Scientist: The target is a DsrE family protein from Weissella soli: MDVIFHIDETIKWPTVLSNLKHMNEWYKQTGTTGTIELLINGEAVEQAMKASDVNFTEMIDRNIKIAVCQNSLDQRQIAKEDLKDAVSLVVPSGVVELAIKQQQGYSYIKP

The starting nanobody, numbered sequentially rather than by an antibody scheme, is: DVQLVESGGGLVQPGGSLRLSCAASESSLSRYTIAWYRQGPGEQRELVAVISKKGETLYADSVKGRFTISRDNAKNMVYLLMSNLRPEDTAVYYCNRLYMRPWGQGTQVTVSS

Co-folded model of the target and the binder:
């Protein structure tokens, strides 16, 4: 089962992190396999920066793919080198990534 | 590059009220989601209240109904109105962009009879 989580508002980080944790626990408990991806766009890209206190360690430890929208970075003048090492990739457009993954059969979750 | 300064702390009796202020010198706060945090003696810093760019608010359960976060974009200020204060609210209070570094010096609130 492949899932893509979406965050675009900074205030949602606690909920999104909690939902990612519960989804990963369910995968482990049931033996479910597949990709868990988090797509970050909008203002939420600020917390993908090294300067942010948001803890990405659990996502790294659980092999969650972390994707950041390039357009959102450009709009905020955030350079790729300022992103946390945990960021797996930077995609040209967050909305296009969401569409591609849903077309590939990913379940879309926006908490 | 965004420096926020906390003020308005002090000594207050239990049941009293206090209003904290959060100011920026060189940046517009209206572009950011701003949070108040607090750190009591020997404790980890904890999130107290959040106000989004659109004015949406979130509160820790421990302060819900007693604290009110607000913003005044014309004055470039964010406020924390604390009512019905308890000794356990004693802490250094910090404001910042939600989940960002660095931290300011904070403002001390002491609730004691």
């Amino acid at each position: 089962m492949d899932v893509i989580f979406h965050i675009d508002e900074t205030i949602k980080w606690p909920t999104v992190l909690s939902n990612l944790k519960h989804m990963n626990e369910w995968y482990k408990q049931t033996g479910t396999t597949g990709t868990i991806e988090l797509l970050i766009n909008g203002e939420a890209v600020e917390q993908a920066m090294k300067a942010s206190d948001v803890n990405f360690t659990e996502m790294i430890d659980r092999n969650i793919k972390i994707a950041v929208c390039q357009n959102s970075l450009d709009q905020r003048q955030i350079a790729k080198e300022d992103l946390k090492d945990a960021v797996s990739l930077v995609v040209p457009s967050g909305v296009v990534e969401l569409a591609i993954k849903q077309q590939q059969g990913y379940s879309y979750i926006k908490p | 590059d965004v420096q926020l300064v906390e003020s308005g702390g002090g000594l207050v009796q239990p049941g009293g009220s206090l209003r904290l202020s959060c100011a920026a010198s060189e940046s517009s706060l209206s572009r950011y989601t701003i949070a108040w945090y607090r750190q009591g003696p020997g404790e980890q810093r904890e999130l107290v209240a959040v106000i989004s760019k659109k004015g949406e608010t979130l509160y820790a359960d421990s302060v819900k109904g007693r604290f009110t976060i607000s913003r005044d974009n014309a004055k470039n200020m964010v406020y924390l109105l604390m009512s019905n204060l308890r000794p356990e609210d004693t802490a250094v209070y910090y404001c910042n962009r939600l989940y960002m570094r660095p931290w300011g010096q904070g403002t001390q609130v002491t609730v004691s009879s």

How does it sit?

Colleague: Its CDR3, from Leu98 to Arg101, lies against the target's Thr10, Trp13, Pro14, Gln47 and the loop from Lys50 to Val54. In CDR2, Val50 rests on target Ile11, and Lys53 forms a salt bridge with target Glu43. Every structure and outcome here is computed, with no assay behind it.

Scientist: What do you predict for complex formation with T33D and R101G?

Colleague: It is predicted to be disfavoured. Glycine keeps a backbone hydrogen bond to target Ala51 but loses Arg101's packing and its bonds to the target's Lys50 and Ser52 backbone. Asp33 also puts negative charge near target Glu43. Either mutation could be responsible.

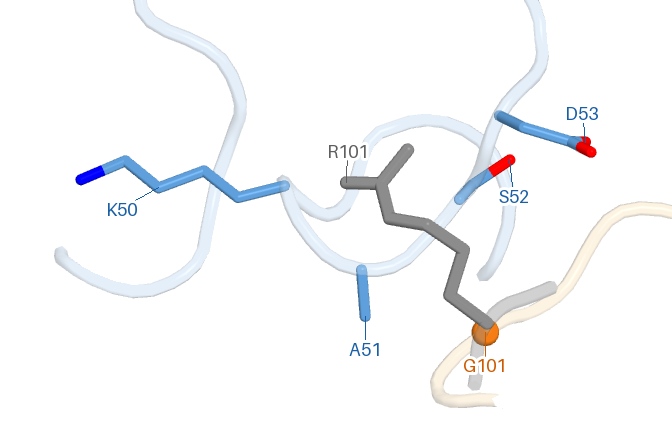
R101G beside target Lys50, Ala51, Ser52 and Asp53, with the old side chain gray, the new orange and the target blue. Here and below, any dashes link polar atoms that lie close in one sampled model; the text goes by what most predictions agree on, which may be fewer bonds.

Scientist: True or false: a candidate with R31P and L58K binds less tightly than the start.

Colleague: False; it is predicted to bind more tightly and becomes the incumbent. Lys58 packs against target Ile11, which leucine only grazed, plausibly using its long hydrocarbon stem. Pro31 makes little contact. The binder's Tyr32 and Met100 now reach target Glu46, although Lys53 loses its salt bridge.

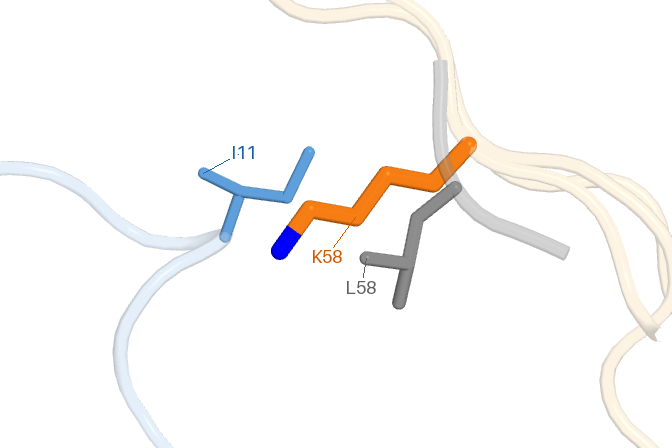
L58K beside target Ile11.

Scientist: Might P31E with Y99E be expected to bind more poorly?

Colleague: Yes, much poorer binding is expected, with no reliable placement on the target. Tyr99 packed against the target's Trp13, Pro14, Gln47 and Val54, a largely nonpolar patch that probably suits a charged glutamate badly. Glu31 may contribute too.

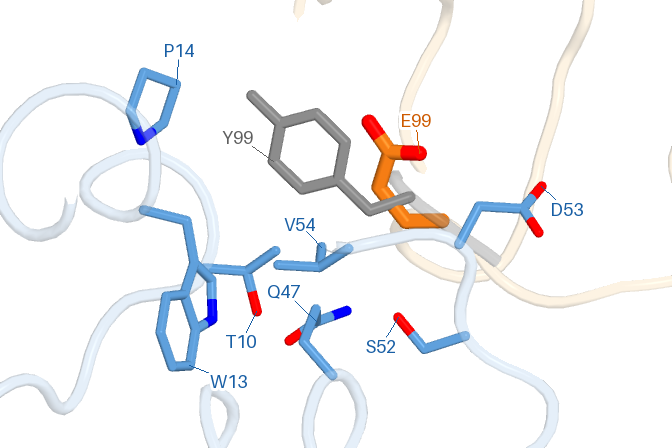
Y99E with target Trp13, Pro14, Gln47 and Val54.

Scientist: Do M100F and R101K undermine what the incumbent does well?

Colleague: Yes, severely, in the prediction; no convincing complex emerges. Flexible Met100 fitted against the target's Glu46, Ala51 and Ser52, where a rigid ring might not. Lysine keeps Arg101's charge but offers fewer hydrogen bond donors to the target's loop.

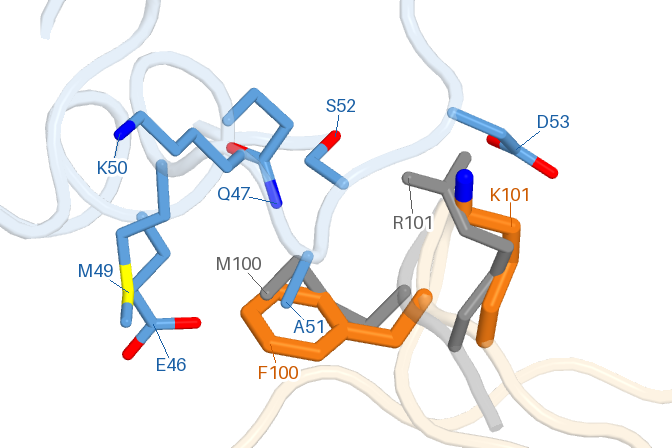
M100F and R101K with target Glu46 and the Lys50 to Asp53 loop.

Scientist: Do R97G and R101L leave affinity intact?

Colleague: No, predicted affinity drops sharply, and the pose is uncertain. Arg97 only brushed target Glu46, though glycine could loosen CDR3. Leucine's side chain cannot reproduce Arg101's hydrogen bonds or the salt bridge it makes to target Asp53 in the incumbent.

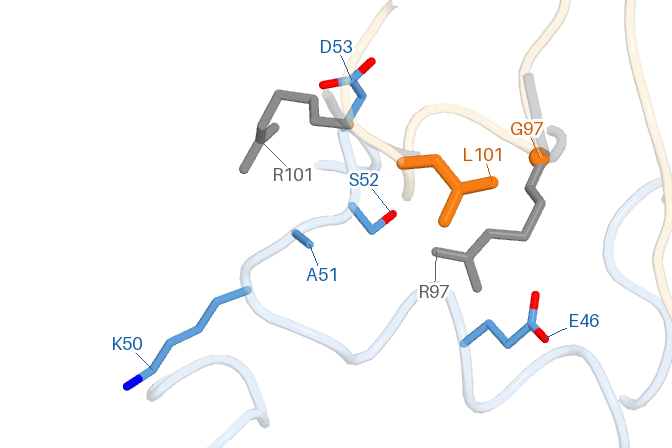
R97G and R101L laid onto the incumbent's pose, near target Glu46, Lys50 and Asp53.

Scientist: How should Y32W with Y99A affect complex formation?

Colleague: It is predicted to be strongly disfavoured, with no trustworthy pose. Alanine removes the ring that covered target Trp13 and Pro14, while tryptophan adds bulk where Tyr32 met target Glu46. Their effects cannot be separated.

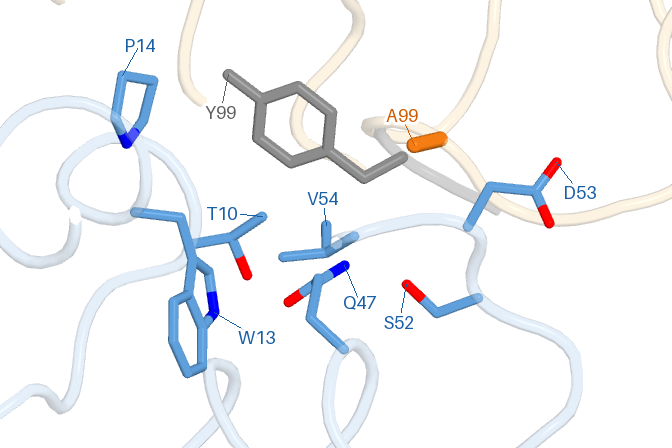
Y99A with target Trp13, Pro14, Gln47 and Val54.

Scientist: True or false: the candidate with K53Y and R97Y binds less tightly than the incumbent.

Colleague: True, far less tightly by prediction, and its position is unresolved. Lys53 sat near the like charge of target Arg76 and Arg97 made little contact, so the old contacts don't explain this. Two bulky rings may simply not fit.

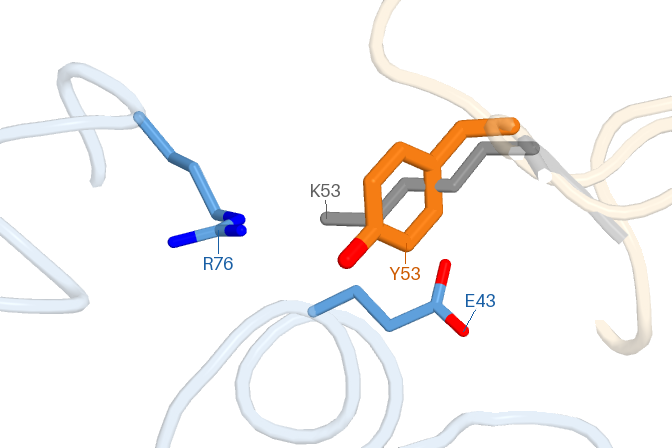
K53Y near target Glu43 and Arg76.

Scientist: Would you expect poorer binding from Y99V and R101P?

Colleague: Yes, far poorer binding is expected, without a dependable pose. Valine is hydrophobic but lacks tyrosine's reach. Proline has neither arginine's charge nor a backbone NH, so it probably disrupts the pairing with the target's loop around Ala51.

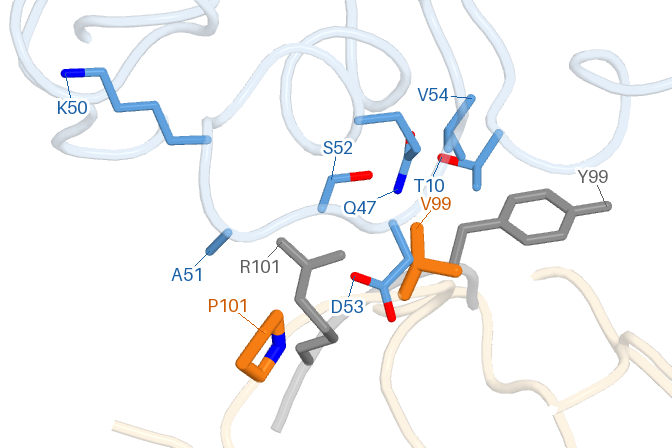
Y99V and R101P with target Thr10, Gln47 and the Lys50 to Val54 loop.

Scientist: Do P31R and R97H undermine the incumbent's strengths?

Colleague: No, they are predicted to build on them, and both carry forward. His97 packs against target Glu46 and hydrogen bonds to it, where arginine hardly made contact. The restored Arg31 lies near target Arg76, a like charge, so histidine seems the likelier source of the gain, though it isn't tested alone. The binder's Tyr32, Thr33 and Met100 also gain contacts.

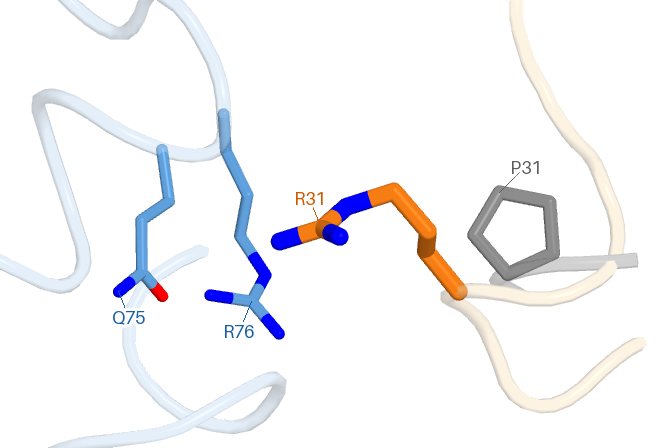
P31R near target Gln75 and Arg76.

Scientist: Is affinity intact after Y32H and Y99N?

Colleague: No, computed affinity falls steeply, and no clear pose remains. Tyr32 lay against the target's Glu46 and Arg76, and Tyr99 against its Thr10, Pro14, Gln47 and Val54. Smaller polar replacements presumably cover those surfaces less well.

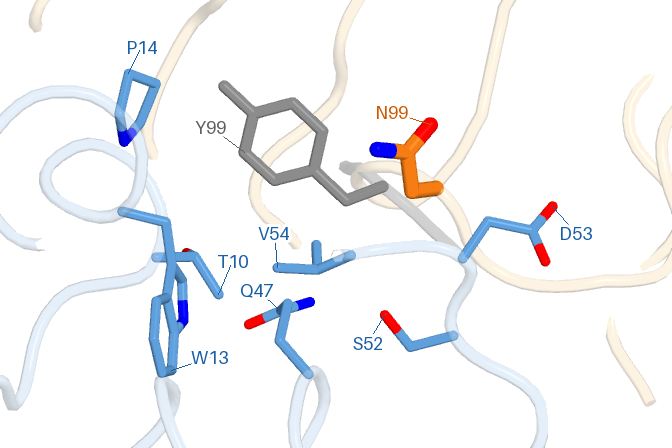
Y99N with target Thr10, Pro14, Gln47 and Val54.

Scientist: What is your prediction for complex formation with Y32N and R101K?

Colleague: It is predicted to be disfavoured. Asn32 hydrogen bonds to target Glu46 but gives up the ring's packing there and on target Arg76. Lys101 still lies against the target's loop, yet loses the bonds to its Lys50 and Ser52 backbone and the salt bridge to its Asp53. Positive charge alone doesn't preserve those contacts.

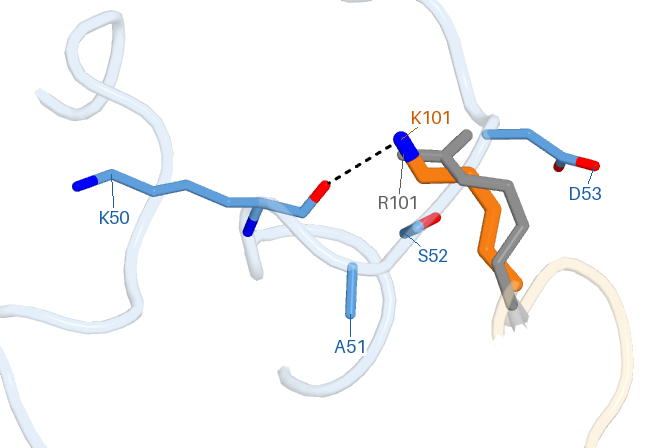
R101K with target Lys50, Ala51, Ser52 and Asp53.

Scientist: True or false: Y32F with K53S binds less tightly than the incumbent.

Colleague: False; tighter binding is predicted, making this candidate the incumbent. Phe32 keeps the packing on target Glu46 and Arg76, suggesting that tyrosine's hydroxyl is dispensable. Ser53 hydrogen bonds to target Glu43 and removes a positive charge near Arg76. The binder's Arg31 now settles against target Gln75 and Arg76, and its Thr33 against target Thr10.

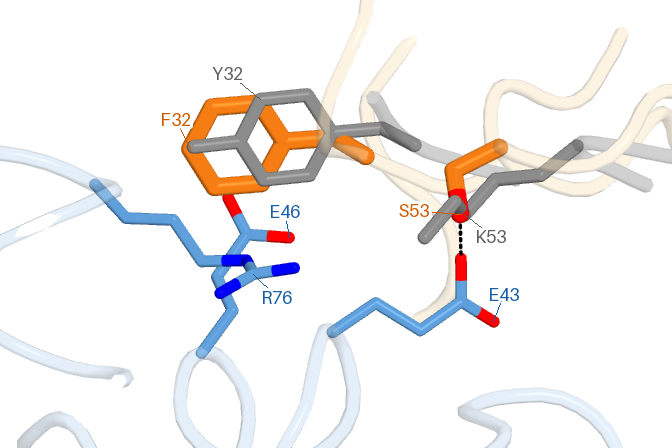
Y32F and K53S with target Glu43, Glu46 and Arg76.

Scientist: Might Y99L with R101K bind more poorly?

Colleague: Yes, it is expected to bind far more poorly. Leu99 retains most of tyrosine's contacts but misses target Pro14. Lys101 loses the bond to target Lys50, the packing on target Ala51 and the salt bridge to target Asp53. The binder's Thr33 also leaves target Thr10. Conservative mutations can still shed several contacts.

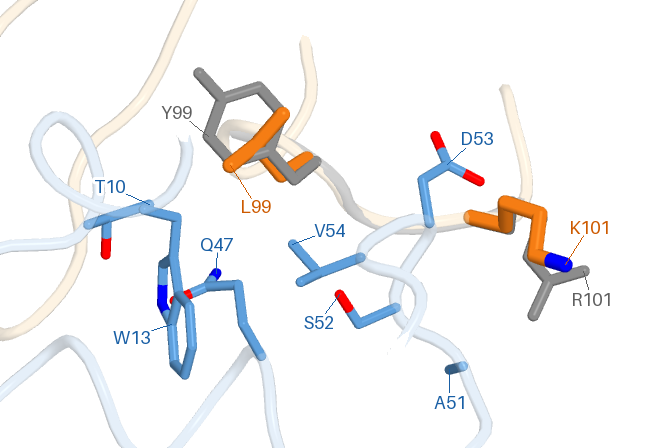
Y99L and R101K with target Thr10, Trp13, Ala51 and Asp53.

Scientist: Do R31Q and L98S undermine what already works?

Colleague: Yes, they are predicted to undermine it badly, leaving no credible pose. Leu98 packed on the target's Thr10 and Ile11, a job for which serine is probably too small and polar. Arg31's contacts with target Gln75 and Arg76 may also count, although an earlier incumbent managed with proline there.

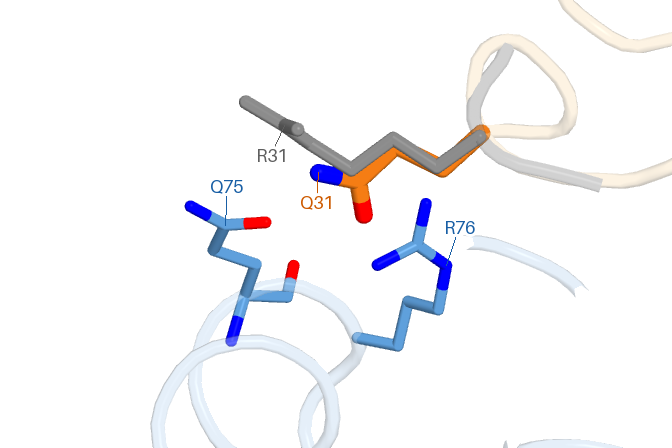
R31Q laid onto the incumbent's pose, near target Gln75 and Arg76.

Scientist: Does affinity survive S52Y and Y99R?

Colleague: No, modelled affinity drops a long way, and the placement is unreliable. Tyr52 adds bulk where serine just skimmed target Glu43. Arg99 brings charge to the patch around target Trp13 and Val54, and seems a poor substitute for a ring.

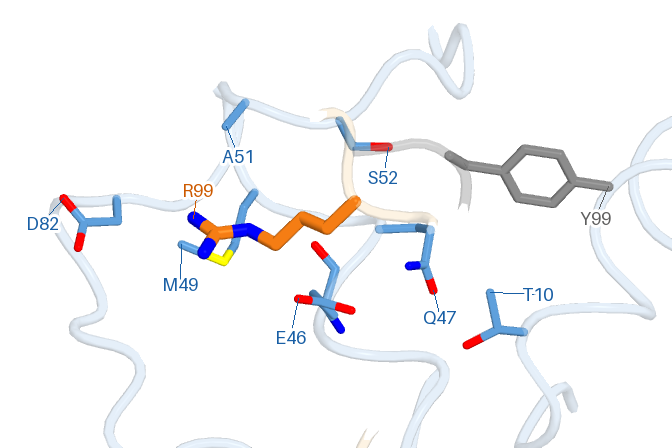
Y99R with target Thr10, Glu46, Gln47 and Ser52.

Scientist: And complex formation with M100H and R101K?

Colleague: It is predicted to be heavily disfavoured, with no settled pose. Met100 nestled among the target's Glu46, Gln47, Met49, Ala51 and Ser52, which a stiffer, polar histidine may fail to do. Lysine again replaces Arg101, so histidine's share is unclear.

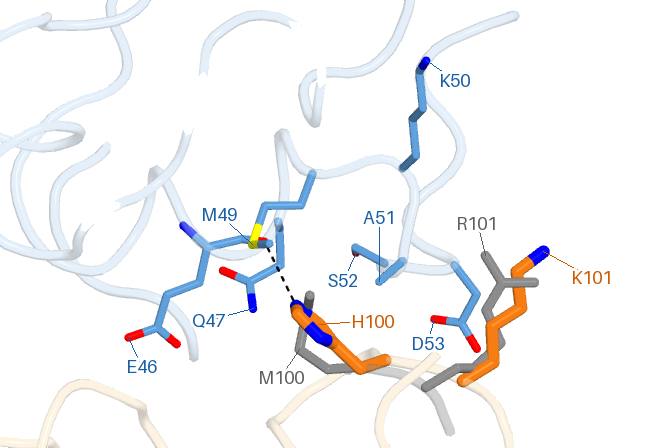
M100H and R101K with target Glu46, Gln47 and the Met49 to Asp53 loop.

Scientist: Which design is best overall?

Colleague: The one carrying Y32F, K53S, L58K and R97H. It is predicted to bind far better than the start, through a confidently modelled interface: DVQLVESGGGLVQPGGSLRLSCAASESSLSRFTIAWYRQGPGEQRELVAVISSKGETKYADSVKGRFTISRDNAKNMVYLLMSNLRPEDTAVYYCNHLYMRPWGQGTQVTVSS

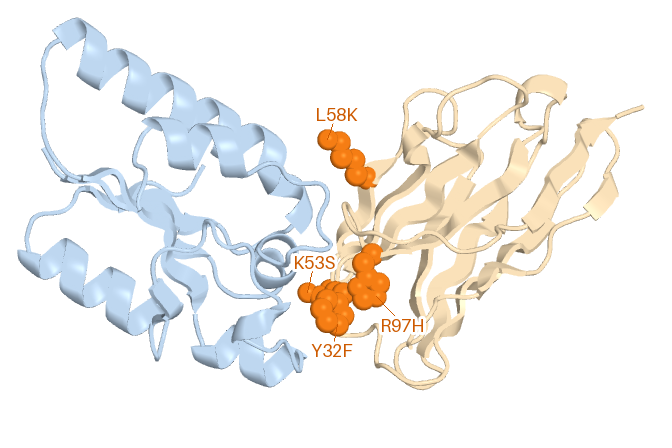
The final complex, target pale blue and binder pale orange, with side chains that differ from the start as orange spheres.

Scientist: So what does this target want from a binder?

Colleague: The predictions favour keeping the CDR3 core: hydrophobic Leu98 on target Thr10 and Ile11, aromatic Tyr99 across target Trp13, Pro14 and Val54, flexible Met100 beside the target's loop, and Arg101 bonding to that loop's backbone and Asp53. Every candidate altering this core fares worse, although each carries two mutations, so individual roles are inferred.

Around the core, they favour a phenyl ring at binder position 32 against target Glu46 and Arg76, hydrogen bonding residues such as Ser53 and His97 facing target Glu43 and Glu46, and a long side chain at 58 reaching target Ile11. They argue against shrinking or charging position 99, swapping Arg101 even for lysine, and, more tentatively, placing acidic or bulky side chains beside target Glu43.